# Editing a nanobody against a pentapeptide repeat protein

The target is a pentapeptide repeat-containing protein from a Poribacteria bacterium.

Target sequence, possibly a single domain of the protein: MAERPTLEQVTEWVNFERRDELLAADMTGMVMTGAELWGGNLSGLNFRDCVFSGANLFGSDMREADLRGASLVGADLHRTNLRGAIYDDKTQLPPEFPTEDRGLIHERDLPDEEPND

Starting nanobody, numbered sequentially along the chain: EVQLVESGGGLVQPGGSLRLSCAASGFSISDYWMSWVRQAPGKGLEWVSYIDPEGDDINYADSVKGRFTISRDNSKNTLYLQMNSLRAEDTASYYCARFRLSEGASKVWGQGTLVTVSS

A model of the two together, with the target as the first chain:
């Protein structure tokens, strides 16, 4: 059973590239306000329902991250790679955020695999 | 061996200035974005500034804008931070780091240099 890490642990793991810990952790719903995650490898991670208000995601790799239900309002997304990141109607994005140009995929557009819900 | 070594820290009075250096070895900084990050005693990491490989895209944390200037000299493989109008809240260990944009992990950190701003 993955334990829920603290924001300090997550920030350390990102900054020192401890991907095994990040992949094993349950970070869903975490409040990431003020987190320093710039240039981090966040690809493929599960950030459902997370709050990134005030987080620094500048230049981060968030390819294929799960952002359903997450809030990105107030995050620094300059040069953040969001290609293949998954969002849904609950995801809070900055006003007029260019989801197609940044390569995000709405949950309704995912290939239909074995439904679990 | 990839290494970053900071220097130039020390004790300075409020209103004073310091210039930090970050010397790289084992790689060329010309291929990387570089940043300064600081950690005050007992606090978390605080990003200070970044600069792109060519020196054209530079940004600062709001807390240091107008007082700190990041620069790089790729021919000397060295990153700099000019810190002016220093305040007590700038007291921290200052680390330089390299990173690549958006292409997976490549972050490497120096060991830090201590800046103490005190009367």
């Amino acid at each position: 059973m993955a334990e829920r890490p603290t924001l300090e642990q997550v920030t350390e793991w990102v900054n020192f590239e401890r991907r095994d810990e990040l992949l094993a952790a349950d970070m869903t719903g975490m409040v990431m306000t003020g987190a320093e995650l710039w240039g981090g490898n966040l690809s493929g991670l599960n950030f459902r329902d997370c709050v990134f208000s005030g987080a620094n995601l500048f230049g981060s790799d968030m390819r294929e991250a799960d952002l359903r239900g997450a809030s990105l309002v107030g995050a620094d997304l300059h040069r953040t790679n969001l290609r293949g990141a998954i969002y849904d109607d609950k995801t809070q994005l900055p006003p007029e955020f260019p989801t197609e140009d940044r390569g995000l995929i709405h949950e309704r557009d995912l290939p239909d695999e074995e439904p679990n819900d | 061996e990839v290494q970053l070594v900071e220097s130039g820290g020390g004790l300075v009075q409020p209103g004073g200035s310091l210039r930090l250096s970050c010397a790289a070895s084992g790689f060329s900084i010309s291929d990387y974005w570089m940043s300064w990050v600081r950690q005050a005693p007992g606090k978390g990491l605080e990003w200070v500034s970044y600069i792109d490989p060519e020196g054209d895209d530079i940004n600062y944390a709001d807390s240091v804008k107008g007082r700190f200037t990041i620069s790089r000299d790729n021919s000397k493989n060295t990153l700099y931070l000019q810190m002016n109008s220093l305040r007590a809240e700038d007291t921290a260990s200052y680390y330089c780091a390299r990173f690549r944009l958006s292409e997976g992990a490549s972050k490497v950190w120096g060991q830090g240099t201590l800046v103490t701003v005190s009367s």

Every structure and binding effect described here is a computed prediction, not a measurement.

## A97S/S106M

In our computational screen, the double edit A97S/S106M is predicted to weaken binding. Both positions lie in the binder's CDR3. A97 rests against target W38, and serine keeps that contact while placing a polar hydroxyl near the indole ring. S106 makes a backbone hydrogen bond to target E17, whereas M106 only grazes that residue. Either change could be responsible, and this mutant cannot separate them. The starting nanobody remains the parent sequence, the best design so far and the one that receives the next edit.

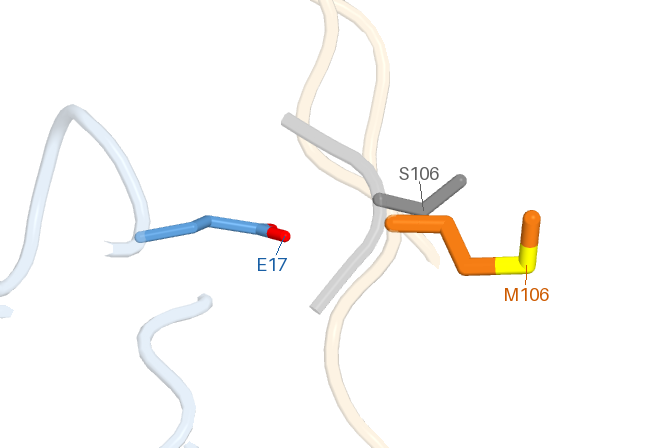
S106M beside target E17, with the old side chain in gray, the new one in orange and target residues in blue. In every panel, a dashed line is a polar contact in that particular model; the text follows the consensus of the predictions, so the two can differ.

## Y50F

My guess from the models is that Y50F strengthens binding. In the binder's CDR2, Y50 lies against target F58. Phenylalanine keeps that contact and also reaches target W38, while binder W47 gives up its own packing against W38.

The edit removes only a hydroxyl, which had no hydrogen bond to the target. A plain hydrocarbon ring probably fits better between these aromatic side chains. Y50F is carried forward into the parent sequence.

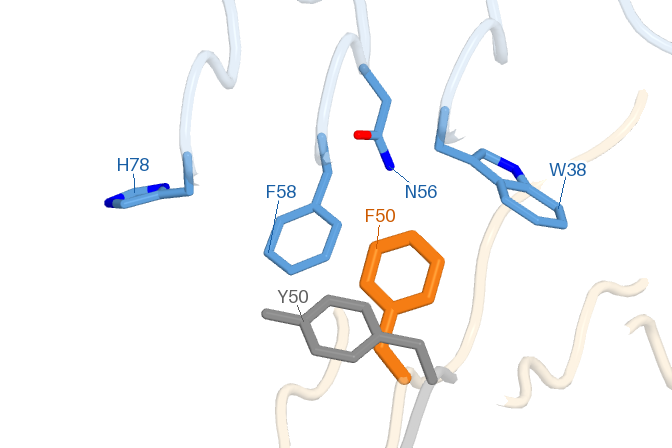
Y50F with target W38, N56, F58 and H78.

## F99L

With F99L in place, binding is predicted to be weaker than for the parent sequence. F99, in CDR3, spans target W38, G39 and F58, but leucine reaches only W38. Elsewhere in the binder, S35 loses its contact with target W38, L101 loses target R79, and W47 loses its backbone hydrogen bond to target E36.

Binder W47 does regain W38, and binder E103 forms a salt bridge with target R63, but these gains apparently fall short. Leucine is hydrophobic too, so what is missing is probably the reach and flat face of the ring. F99 stays.

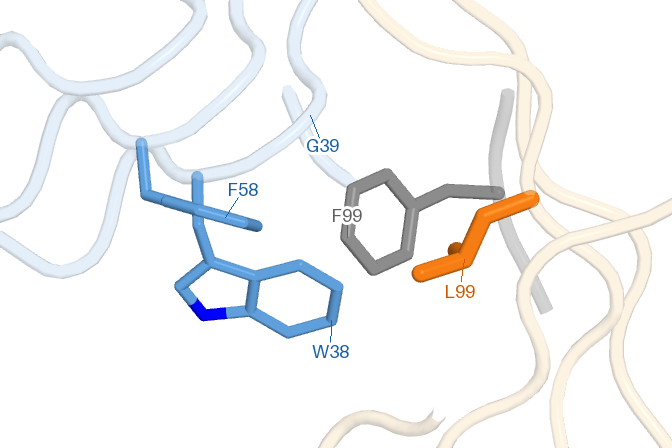
F99L with target W38, G39 and F58.

## L101F/K107Y

Between the parent sequence and the L101F/K107Y mutant, the better predicted binder is the parent, by a wide margin. In the parent's CDR3, L101 sits against target G59 and R79. K107 hydrogen-bonds to target N15 and the backbone of W38, makes a backbone hydrogen bond to E17, and lies along W38 and G39.

The mutant cannot be placed reliably on the target, so there are no new contacts to interpret. Tyrosine cannot reproduce lysine's flexible chain and charged tip, and phenylalanine may crowd position 101, but neither explanation is tested alone. Both edits are dropped.

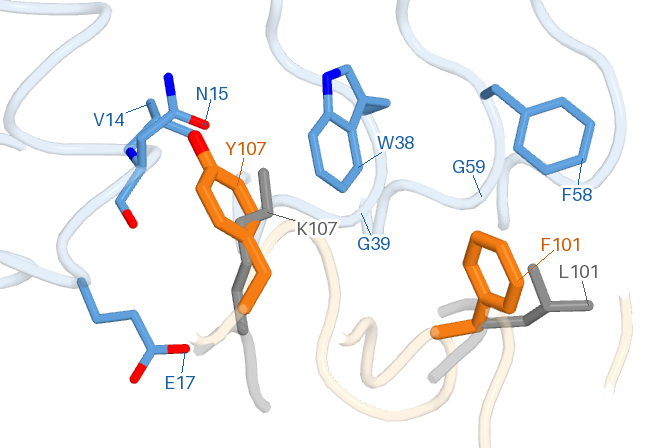
L101F/K107Y laid onto the parent's pose, with target V14, N15, E17, W38, G39, F58 and G59.

## S102F/G104Y

Our screen predicts that S102F/G104Y leaves binding about unchanged. In the parent's CDR3, S102 touches target N81, and G104 only brushes target G39, N41 and D61. F102 spreads over target S60, D61, R79, T80 and N81, while Y104 meets target R19 and N41. Binder A105 trades its packing against target E17 for a backbone hydrogen bond.

The contacts do not explain why this broader coverage brings no gain. Touching more of the target is not sufficient, and the parent sequence stays as it is.

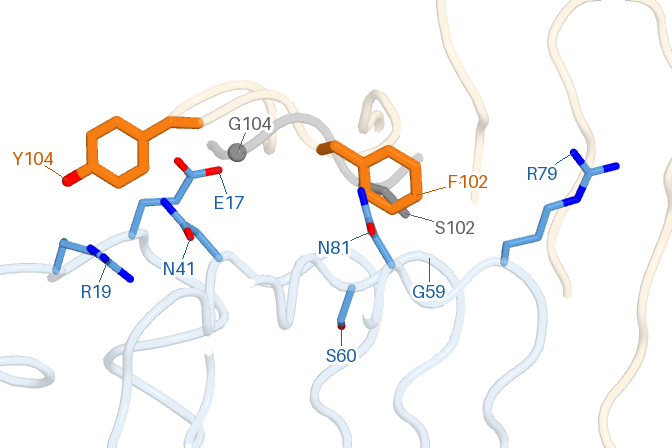
S102F/G104Y with target E17, R19, N41, G59, S60, R79 and N81.

## F99T

Going by the prediction, my guess is that F99T weakens binding severely. The mutant has no dependable bound model. Threonine is short, branched and polar, and presumably cannot cover target W38, G39 and F58 as the phenylalanine does. Together with F99L, this suggests that binder position 99 needs a large nonpolar surface. The parent keeps F99.

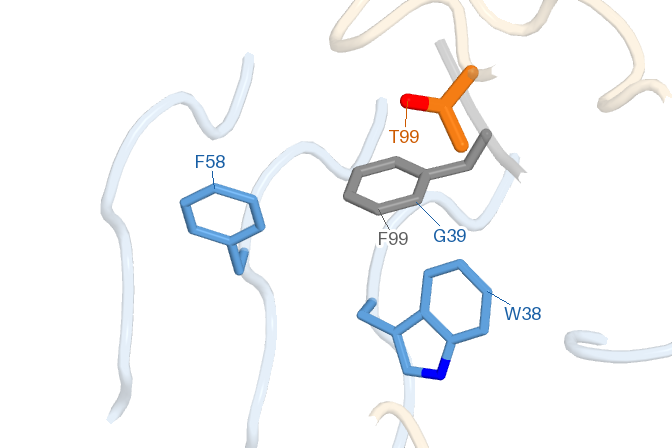
F99T with target W38, G39 and F58.

## L101M/G104L

With L101M/G104L in place, predicted binding is weaker than for the parent sequence. M101 keeps leucine's contacts with target G59 and R79 and adds F58. L104 settles against target N41, which glycine hardly reached.

The losses fall on their CDR3 neighbors: S102 no longer packs against target N81, and both the A105 contact and the K107 backbone hydrogen bond with target E17 disappear. The new side chains may gain their contacts at the expense of the loop's overall fit, though we cannot say which is at fault. Neither edit is kept.

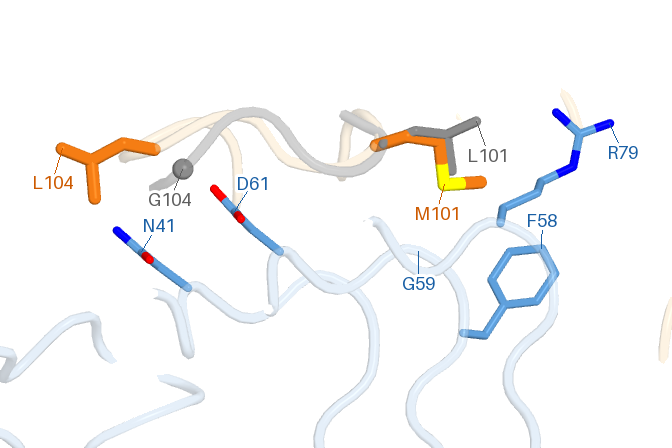
L101M/G104L with target N41, F58, G59, D61 and R79.

## L101V/G104Y

Of the two, the parent sequence and the L101V/G104Y mutant, the better predicted binder is the mutant. Although smaller than leucine, V101 keeps target G59 and R79 and adds F58. Y104 lies across target E17, G40, N41 and D61, with a hydrogen bond to E17 and a backbone hydrogen bond to D61. Binder S102 exchanges packing on target N81 for a backbone hydrogen bond, and binder A105 loses its contact with E17.

Notice that this tyrosine sits differently than in S102F/G104Y, where it reached target R19. Its placement seems to depend on the rest of the loop. The gain belongs to the pair, and both edits join Y50F in the parent sequence.

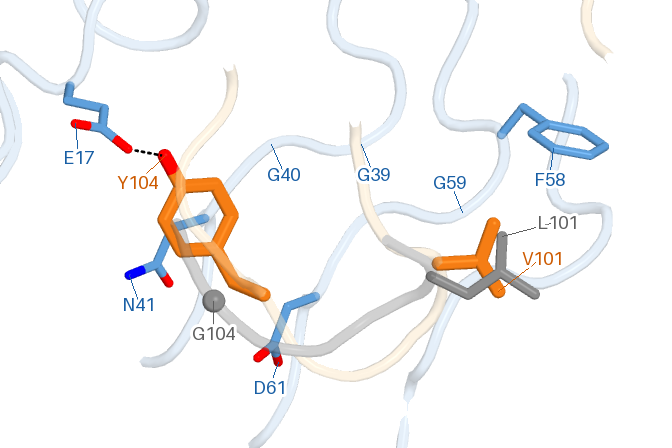
L101V/G104Y with target E17, G39, G40, N41, F58, G59 and D61.

## V101P

In the computational screen, V101P is predicted to weaken binding greatly. Valine touches target F58, G59 and R79, but proline retains only G59, and binder Y104 loses target G40. The two side chains are similar in size, but proline restricts the backbone and removes its amide hydrogen. It probably bends CDR3 out of the shape that suits this surface. V101 stays.

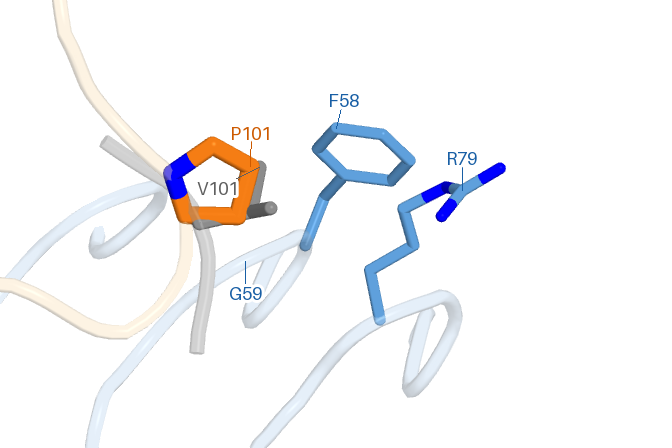
V101P with target F58, G59 and R79.

## Y104T

My guess, on the computed evidence, is that Y104T weakens binding. Threonine still touches target N41 and forms hydrogen bonds to target D61 and R63. However, it gives up the tyrosine's hydrogen bond to target E17 and its packing over E17, G40 and D61. New polar contacts on an exposed surface must compete with water, and here they appear to be worth less than the ring's coverage. The parent keeps Y104.

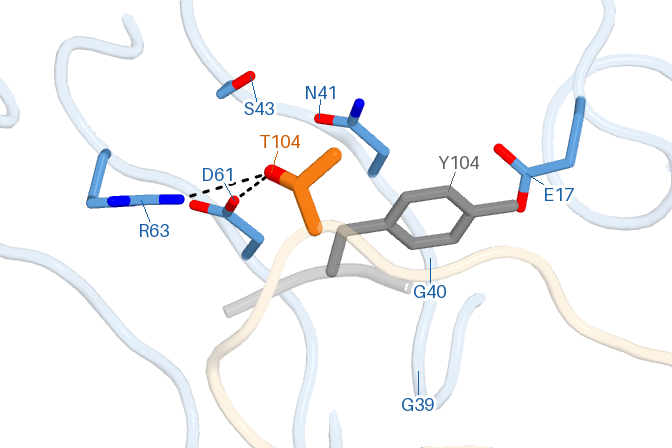
Y104T with target E17, G39, G40, N41, S43, D61 and R63.

## S102F

With S102F in place, binding is predicted to be stronger than for the parent sequence. S102 pairs backbone to backbone with target G59 and hydrogen-bonds to target N81 through both backbone and side chain. Phenylalanine gives up the side-chain bond but keeps the others, packs against target T80 and N81, and adds a backbone pairing with R79. Binder Y104 also gains target G39. The ring probably helps seat the loop's backbone against the target.

This mutant differs from the earlier S102F/G104Y mutant only in having valine rather than leucine at position 101. That mutant brought no predicted gain, so the two rings seem to work better beside the compact valine. S102F is carried forward.

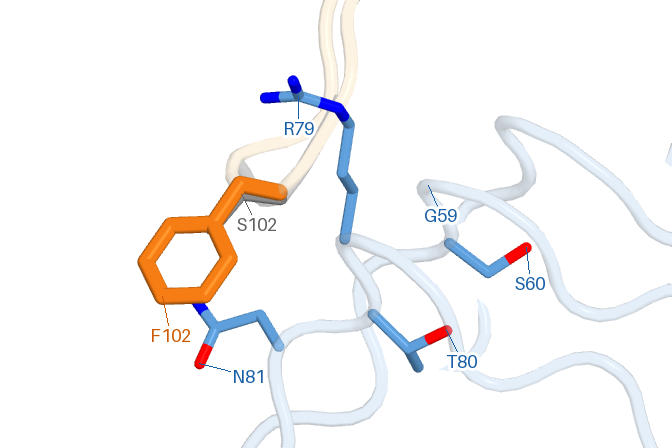
S102F with target G59, S60, R79, T80 and N81.

## Y104D

Comparing the parent sequence with the Y104D mutant, the better predicted binder is the parent. Tyrosine covers target E17, G39, G40, N41 and D61, whereas aspartate makes only a glancing contact with D61. Besides removing the ring, the edit puts a negative charge near acidic target residues, which is likely unfavorable.

Binder V101 also loses target F58, and F102 loses its backbone pairing with target R79. New contacts from binder F102 to target R83 and from A105 to target G40, plus a salt bridge from E103 to target R63, do not appear to compensate. Y104 stays.

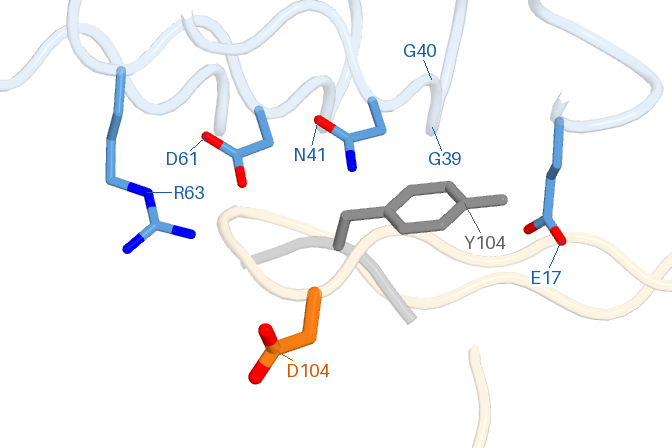
Y104D with target E17, G39, G40, N41, D61 and R63.

## F102L

Our screen predicts that F102L weakens binding sharply. Leucine keeps the packing and backbone hydrogen bond at target N81, but loses T80 and the backbone pairings with G59 and R79. The effect spreads along CDR3: V101 loses target F58, and Y104 loses target G39 and its backbone hydrogen bond to D61.

Serine also supported the pairing with G59, so a ring is not required for that bond, and hydrophobicity alone is evidently not enough. Leucine's branched shape may hold the backbone away where a flat ring lets it settle. The parent keeps F102.

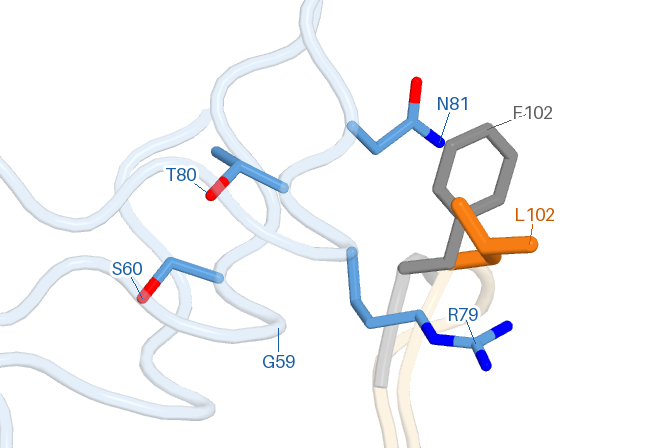
F102L with target G59, S60, R79, T80 and N81.

## F99L in the Y50F/L101V/S102F/G104Y background

My guess from the modelling is that F99L weakens binding greatly in this background. The edit again removes the ring spanning target W38, G39 and F58, and this time no trustworthy complex emerges. The added aromatic residues in CDR3 do not make up for it, which supports reading F99 as an anchor for the loop. It stays in the parent sequence.

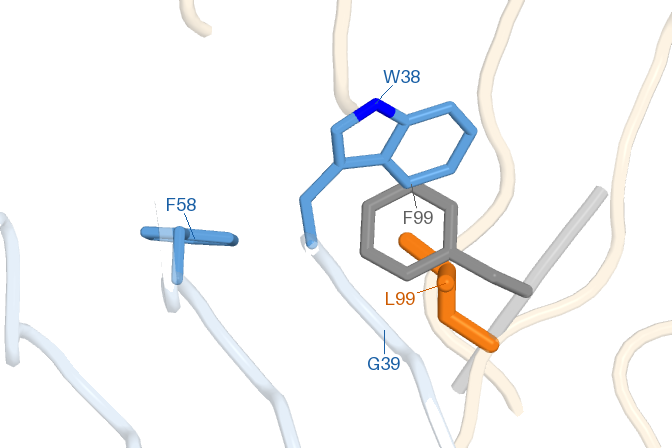
F99L with target W38, G39 and F58.

## Y104F

With Y104F in place, predicted binding is about the same as for the parent sequence. Phenylalanine loses the hydrogen bond to target E17 and the contact with G39. It still covers target E17, G40, N41 and D61 and keeps the backbone hydrogen bond to D61.

Read alongside Y104T and Y104D, this suggests that the ring supplies most of the benefit and the hydroxyl little. With no clear gain from the edit, the parent retains Y104.

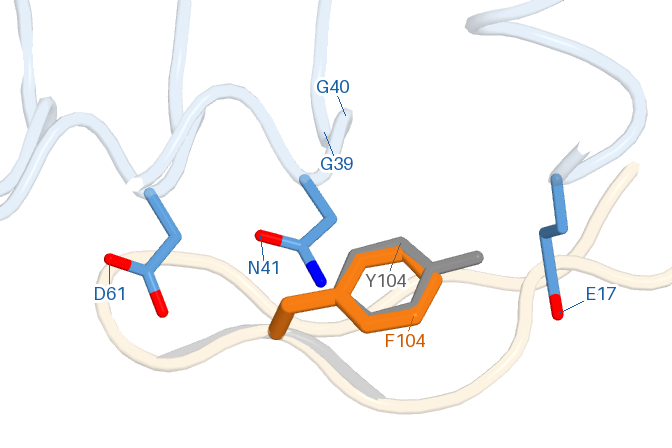
Y104F with target E17, G39, G40, N41 and D61.

## F50L

Of the parent sequence and the F50L mutant, the parent is expected to bind better. Leucine touches target F58 but no longer reaches W38. Binder W47 resumes packing against W38 while losing its backbone hydrogen bond to target E36. Both tyrosine and leucine at position 50 miss W38, so phenylalanine's advantage plausibly comes from engaging the two target rings together. F50 stays.

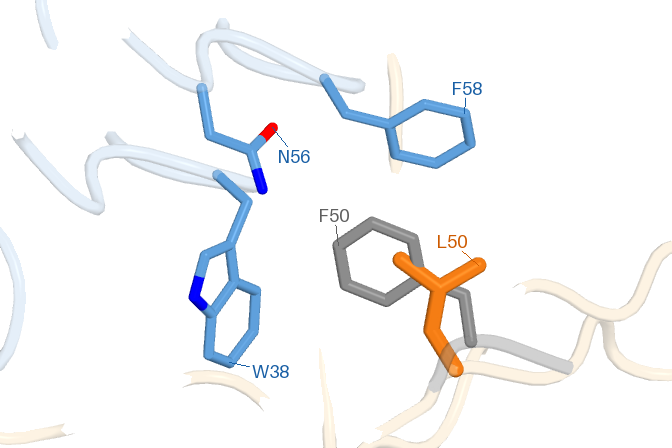
F50L with target W38, N56 and F58.

## V101W

In our computational screen, V101W is predicted to weaken binding drastically. Valine fits against target F58, G59 and R79, but with tryptophan the binder finds no convincing placement. The indole is probably too large for this site. That reading agrees with the L101F/K107Y result, although that mutant carried a second edit. V101 is retained.

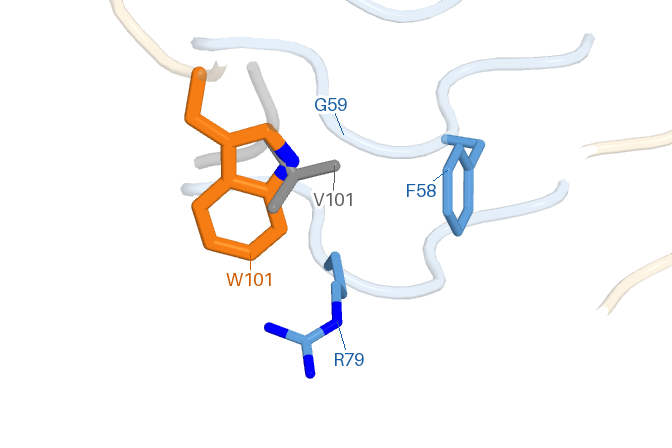
V101W with target F58, G59 and R79.

## The resulting design

The best design overall is Y50F/L101V/S102F/G104Y. It is predicted to bind far better than the starting nanobody, and its interface is modelled with confidence.

Final sequence: EVQLVESGGGLVQPGGSLRLSCAASGFSISDYWMSWVRQAPGKGLEWVSFIDPEGDDINYADSVKGRFTISRDNSKNTLYLQMNSLRAEDTASYYCARFRVFEYASKVWGQGTLVTVSS

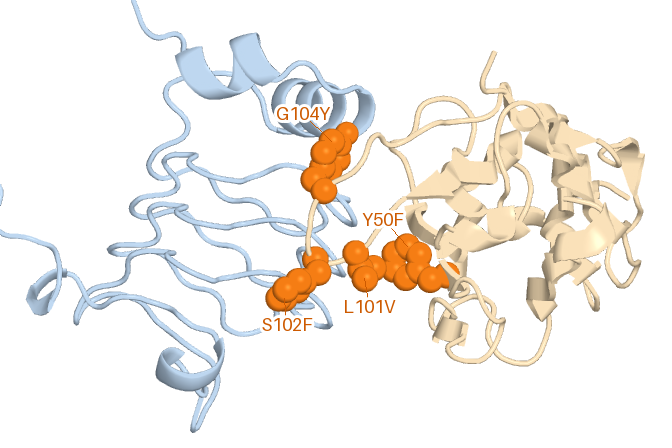
The whole final complex, with the target in pale blue, the binder in pale orange and the side chains that differ from the start as orange spheres.

## What this target wants from a binder

The predictions favor aromatic packing around target W38 and F58. Phenylalanines at binder positions 50 and 99 each touch both rings, and position 99 tolerates neither leucine nor threonine. Binder S35, V37 and W109 also meet W38, while W33 meets F58 and R79. Binder D57 forms a salt bridge with target R79, W47 hydrogen-bonds to target E36, and K107 and W109 engage the region around target N15. These supporting residues persist in the models, but none was edited alone.

Along CDR3, the predictions favor a compact hydrophobic residue followed by two rings. Valine at 101 fits against target F58, G59 and R79. Phenylalanine at 102 lies on target T80 and N81 while its backbone pairs with G59 and R79. Tyrosine or phenylalanine at 104 covers the patch formed by target E17, G40, N41 and D61.

The predictions disfavor leucine in place of the rings at 50, 99 and 102, proline or tryptophan at 101, and small polar or acidic residues at 104. They also favor judging neighboring CDR3 positions together, since the same aromatic pair can be neutral beside leucine and helpful beside valine.